# Mutations at the interface between a nanobody and an anti-sigma factor antagonist

The nanobody examined here covers a largely helical surface on the anti-sigma factor antagonist of a Rhodocyclaceae bacterium, where nonpolar side chains lie among small residues and charged groups. Both the structures and the direction of each change in binding come from computation, and neither has been checked by experiment.

Target sequence: MNVSTSTRDTVATIRLQGRFDFSVHREFREAVKSAVSASAVREIEIDLSAVSYMDSSALGMLLLSRENAATERKTVVLVRPAENVRQVLEVANFHKLFTIR

Starting nanobody (VHH) sequence: QVQLQESGGGLVQAGGSLRLSCAASGNTFIIGKMGWYRQAPGKERELVASISRDGSTNYADSVKGRFTISRDNAKNTVYLQMNSLKPEDTAVYYCAAGPAGLDFPPEFHPDFVLYWGQGTQVTVSS

Numbering is sequential along each chain and follows no antibody scheme. In the starting model, binder residues I30, P99, L102 and L114 together cover target S57, G60, M61, L63, L64 and E67. Binder L102, P105 and F112 gather around target F22, with F112 also reaching target H25, and binder D111 forms a salt bridge with target R29. I30 belongs to CDR1 and the other binder residues to CDR3. Every mutation is made in the binder, and each variant is compared with its parent, the best design up to that point.

1. As a result of P to A at position 99 and G to S at position 101, predicted affinity decreases. In the parent, P99 rests on target G60, L63 and L64, while G101 grazes target S56 and S57. The variant cannot be placed reliably on the target. Lost proline packing or crowding by serine could be responsible, but the two are not separated.

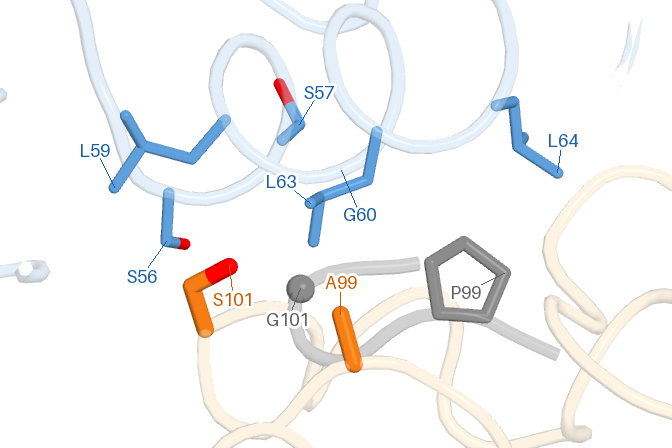
P to A at 99 and G to S at 101 near target S56, S57, G60, L63 and L64, with old side chains gray, new ones orange and target residues blue. The close-ups each come from a single predicted structure, whose polar contacts are dashed; the description keeps to bonds found in a majority of the models.

2. The variant with P to I at position 99 and L to H at position 114 is expected to bind less tightly than the parent. Both original residues touch target L64, and L114 also lies against target E67. No dependable binding mode emerges. Isoleucine may alter the loop's shape, and histidine may be too polar to replace leucine.

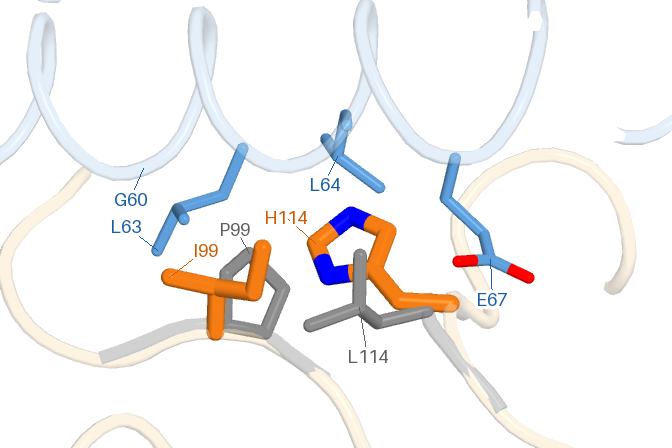
P to I at 99 and L to H at 114, overlaid on the parent's pose, with target G60, L63, L64 and E67.

3. With L to M at position 102, modelled affinity improves. Methionine keeps the leucine's contacts with target F22, S57, G60 and M61 and adds L64, while binder F104 settles against target F22. A longer, unbranched side chain probably adapts better to this mostly nonpolar patch. The variant becomes the parent.

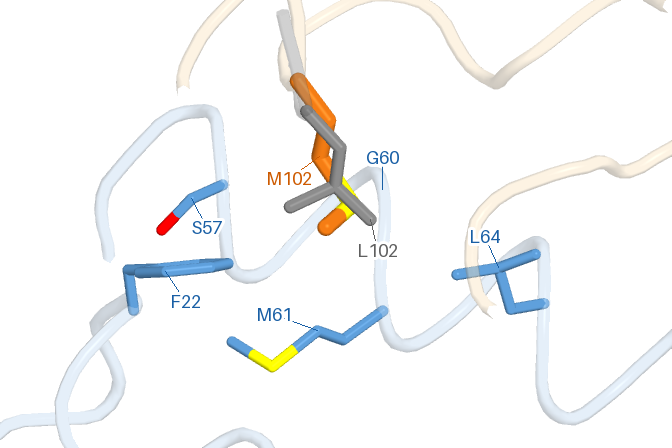
L to M at 102 among target F22, S57, G60, M61 and L64.

4. Following F to D at position 29, in CDR1, predicted affinity falls. The phenylalanine lies against target L97, whereas the aspartate variant has no well-defined placement. A short, charged side chain is presumably a poor partner for leucine.

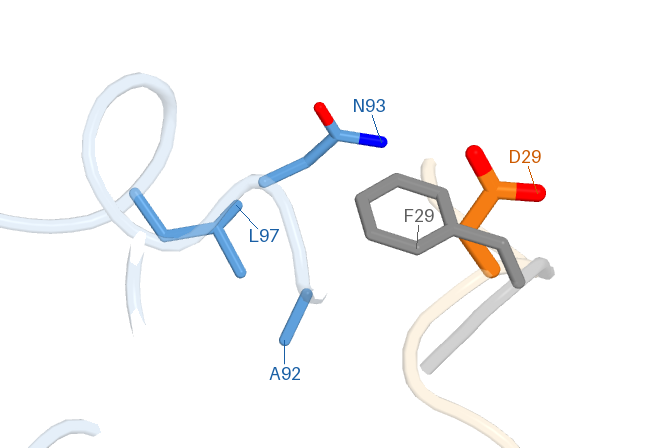
F to D at 29 beside target A92, N93 and L97.

5. Taken alone, F to I at position 29 is predicted to give looser binding than the parent. Isoleucine loses the contact with target L97 and only brushes target N93. Hydrophobicity therefore seems insufficient here, and the reach or flat face of a ring may matter.

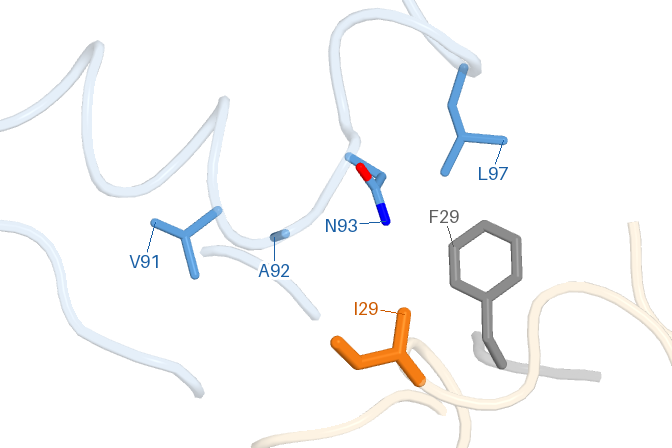
F to I at 29 beside target V91, A92, N93 and L97.

6. For D to G at position 111 with L to V at position 114, computed affinity worsens sharply. In the parent, D111 pairs with target R29, and L114 spans target L63, L64 and E67. The variant's contacts are uncertain, but glycine cannot form the salt bridge and valine has less reach than leucine, so either mutation could contribute.

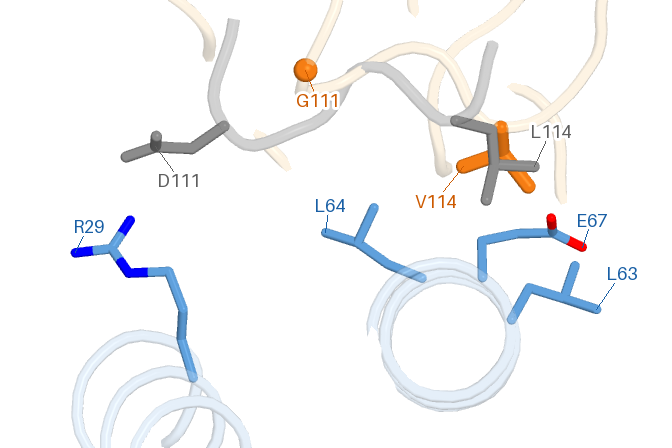
D to G at 111 and L to V at 114 with target R29, L63, L64 and E67.

7. As a result of A to L at position 100 and E to D at position 107, predicted affinity increases. A100 only skims target S56 and G60, whereas leucine packs against target L59 and L63. Position 107 makes no persistent contact with either side chain. The added nonpolar packing is a plausible explanation, although neither mutation is tested alone. Both are carried forward.

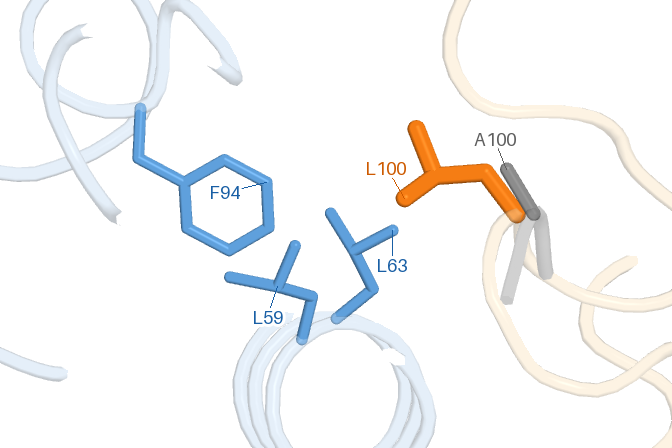
A to L at 100 near target L59, L63 and F94.

8. The variant with L to A at position 100 and M to A at position 102 is expected to bind far less tightly than the parent. It trims the side chain covering target L59 and L63 together with the one covering target F22, S57, G60, M61 and L64, and yields no reliable complex. Two methyl groups probably leave too much of this surface unfilled.

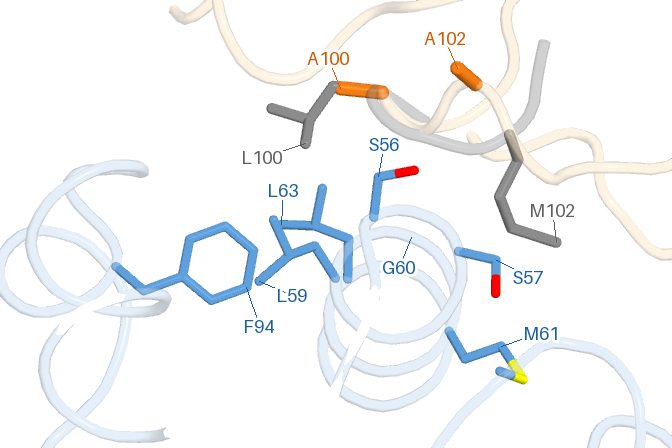
L to A at 100 and M to A at 102, overlaid on the parent's pose, with target S57, L59, G60, M61 and L63.

9. With P to V at position 105, modelled affinity improves. In this parent the proline makes only marginal contact with target F22, while valine sits against it. The branched side chain may fit the ring better, or removing proline may relax the loop. Binder M102 loses its contact with target M61, but the variant becomes the parent.

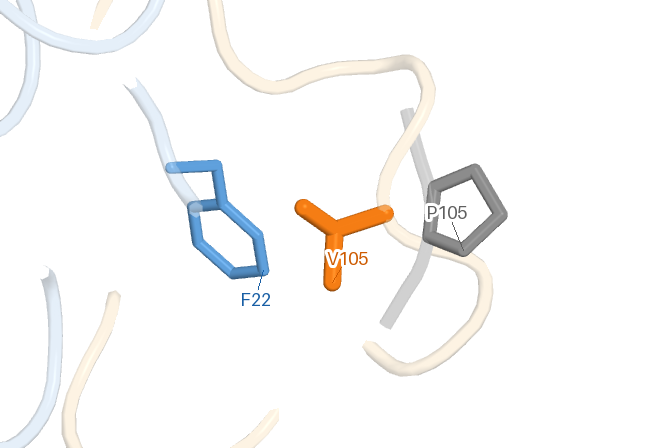
P to V at 105 beside target F22.

10. Following D to N at position 111 and L to K at position 114, predicted affinity drops steeply. Asparagine has about the size of aspartate but lacks the charge that pairs with target R29. Lysine might complement target E67, yet it also brings a charge to where leucine covers target L63 and L64. Without a trustworthy model of the variant, both explanations remain tentative.

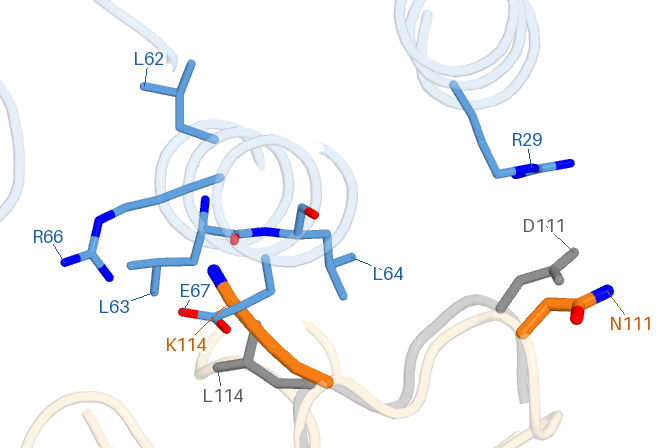
D to N at 111 and L to K at 114, overlaid on the parent's pose, with target R29, L63, L64 and E67.

11. Taken alone, F to Y at position 104 is predicted to leave binding about as tight as the parent's. Phenylalanine contacts target F22 and S57. Tyrosine stays against S57 and forms hydrogen bonds to target D55 and S57, but gives up F22. The new bonds may merely offset the lost packing and the cost of displacing water. The parent is retained.

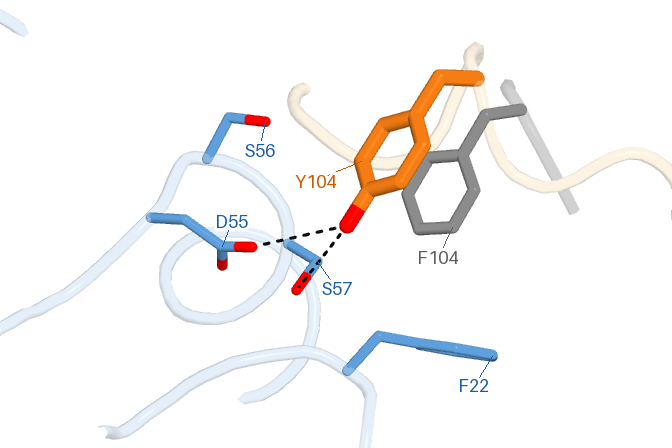
F to Y at 104 with target F22, D55, S56 and S57.

12. For D to S at position 111 with V to P at position 113, computed affinity worsens greatly. Serine removes the charge facing target R29. V113 has only glancing contact with target L64, but proline there could distort the backbone between binder F112 and L114. The variant's placement is unresolved, as is each mutation's share of the loss.

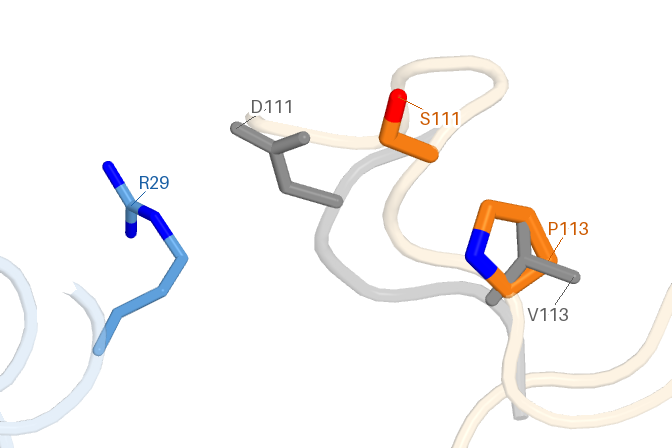
D to S at 111 and V to P at 113, overlaid on the parent's pose, with target R29.

13. As a result of G to I at position 101 and L to D at position 114, predicted affinity decreases by a wide margin. The backbone of G101 forms a hydrogen bond to target S56, a close approach that isoleucine could obstruct. Aspartate at 114 would put a negative charge beside target L63, L64 and the like-charged E67. No convincing complex is available to distinguish these effects.

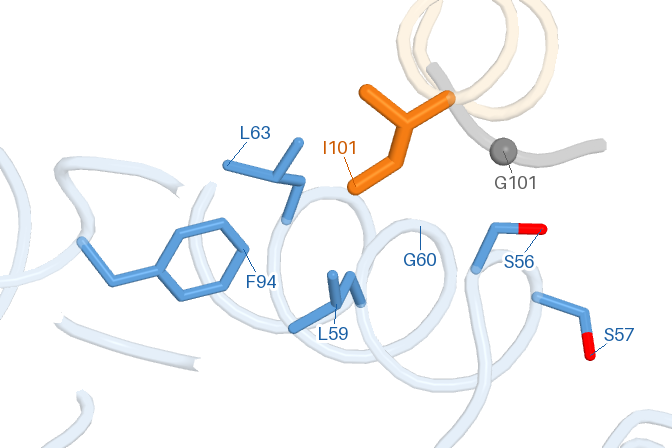
G to I at 101 near target S56, S57, L59 and G60.

14. On its own, F to G at position 104 is expected to give much the same binding as the parent. Glycine loses the ring's packing against target F22 and S57 and makes no lasting contact in its place. The contacts do not explain this tolerance, which suggests that the ring contributes little overall. The parent is unchanged.

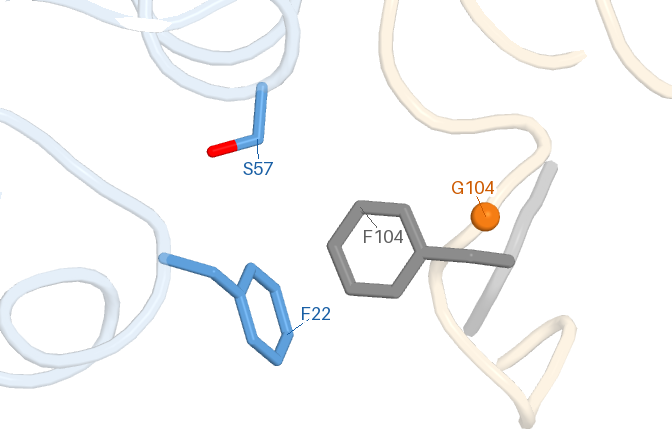
F to G at 104 beside target F22 and S57.

15. With D to F at position 111, modelled affinity worsens severely. Phenylalanine cannot reproduce the salt bridge to target R29, and the variant finds no settled position on the target. This mutation isolates position 111. Added bulk may play a part, but loss of the charge is shared with the glycine, asparagine and serine variants and is the simplest reading.

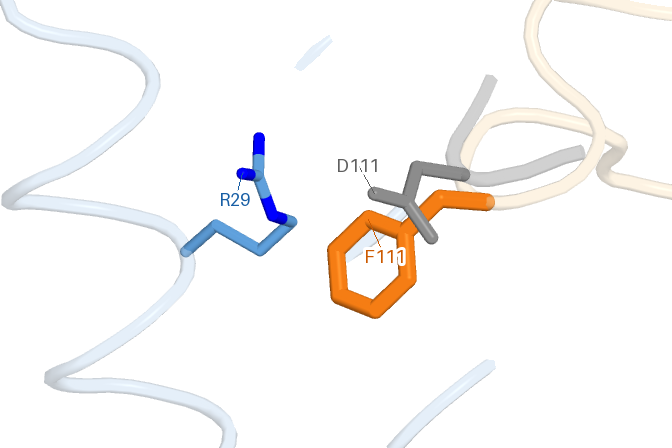
D to F at 111, overlaid on the parent's pose, with target R29.

16. Following F to Y at position 29 and F to H at position 104, predicted affinity rises. Tyrosine preserves the ring's contacts with target N93 and L97 and adds a hydrogen bond to the N93 backbone. Histidine remains against target S57 but leaves F22. The tolerance of position 104 makes the new bond a plausible source of the gain, though a contribution from histidine cannot be excluded. Both mutations enter the parent.

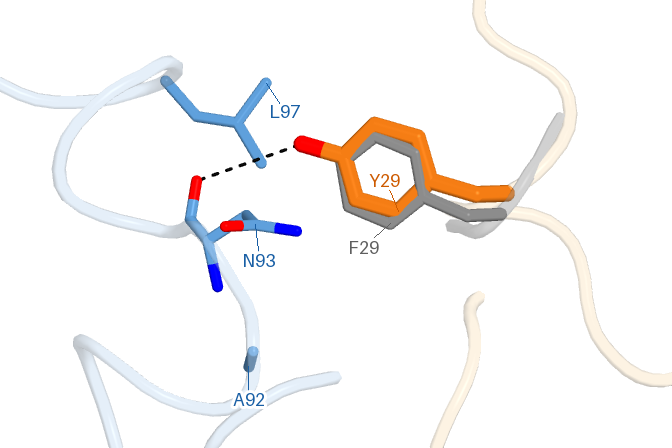
F to Y at 29 beside target A92, N93 and L97.

17. The variant with V to D at position 105 and V to F at position 113 is expected to bind much less tightly than the parent. Aspartate replaces a nonpolar partner of target F22 with a charge, and phenylalanine adds bulk where valine just reaches target L64. Either could disturb CDR3, but the modelled complex is too uncertain to show how.

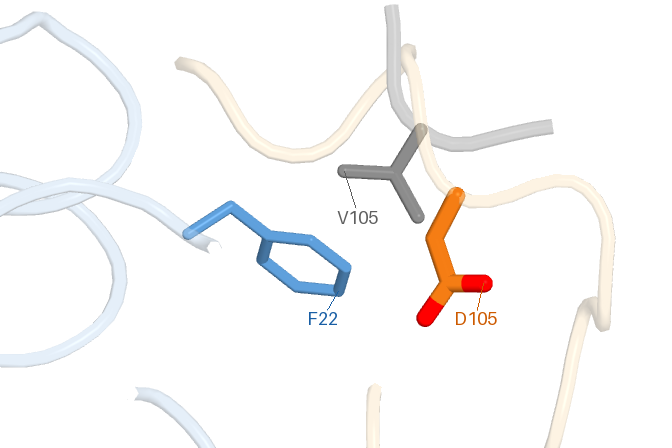
V to D at 105 beside target F22.

18. With L to Y at position 114, computed affinity worsens sharply. Leucine fits against target L63, L64 and E67, whereas the tyrosine variant cannot be positioned with confidence. This single mutation suggests that the site has little room for a long, rigid ring with a polar tip.

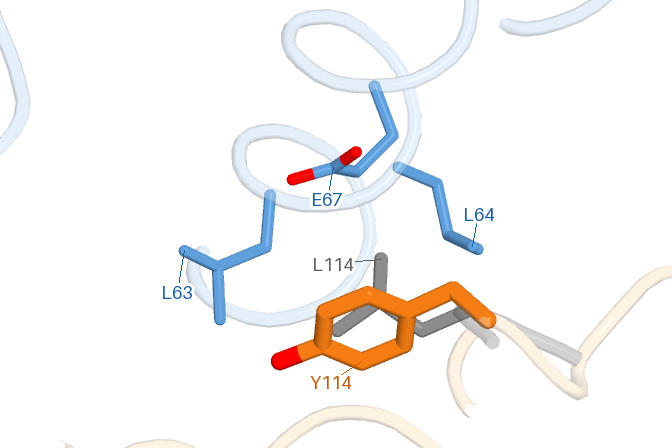
L to Y at 114 with target L63, L64 and E67.

19. As a result of M to S at position 102, predicted affinity falls steeply. Serine maintains none of the methionine's contacts with target F22, S57 and G60, and neighbouring binder G101 loses its backbone hydrogen bonds to target S56 and S57. Binder L100 gains a backbone hydrogen bond with target G60, and binder F112 reaches target L64, but these do not compensate. Methionine appears both to fill the patch and to hold the adjacent backbone in place.

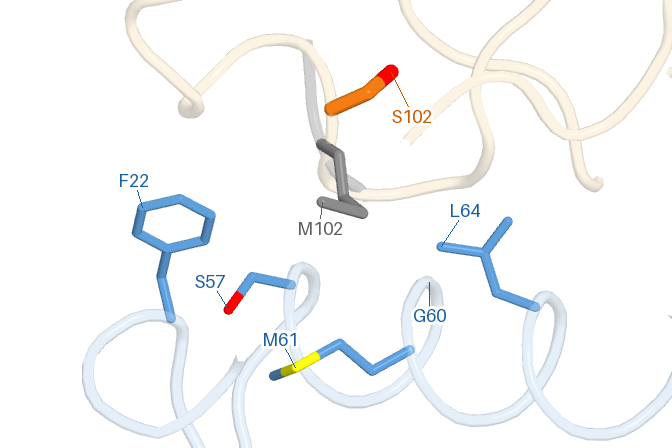
M to S at 102 among target F22, S57, G60, M61 and L64.

The best design overall is variant 16, which is predicted to bind far more tightly than the starting nanobody. It carries F to Y at position 29, A to L at 100, L to M at 102, F to H at 104, P to V at 105 and E to D at 107.

Final sequence: QVQLQESGGGLVQAGGSLRLSCAASGNTYIIGKMGWYRQAPGKERELVASISRDGSTNYADSVKGRFTISRDNAKNTVYLQMNSLKPEDTAVYYCAAGPLGMDHVPDFHPDFVLYWGQGTQVTVSS

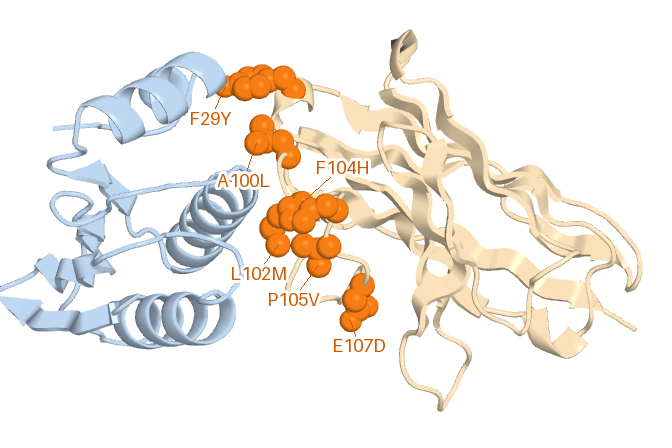
The final complex, with the target pale blue, the binder pale orange and the side chains that differ from the start as orange spheres.

The predictions favor a binder that covers the target's nonpolar surface with closely fitting aliphatic side chains. In CDR3, P99, L100 and L114 lie across target L59, G60, L63 and L64, while a long, flexible methionine at 102 spans target F22, S57 and G60. Binder V105 and the aromatic F112 complete the packing around F22. Glycine at 101 appears useful because it lets the backbone bond to target S56 and S57.

Around this core, the predictions favor polar groups with specific partners: aspartate at 111 for target R29, and an aromatic ring at 29, where tyrosine both covers target L97 and bonds to the N93 backbone. Binder I30 adds packing on target L63 and L97, and binder Y115 bonds to target E67, although these two and F112 are untested. Position 104 tolerates very different side chains. The changes to avoid on the evidence of single mutations are removing the ring at 29, shrinking 102 to a small polar residue, and placing an aromatic ring at 111 or 114. Paired mutations also argue, less directly, against neutralizing 111, replacing P99 or G101, adding proline or bulk at 113, and introducing charge at 105 or 114.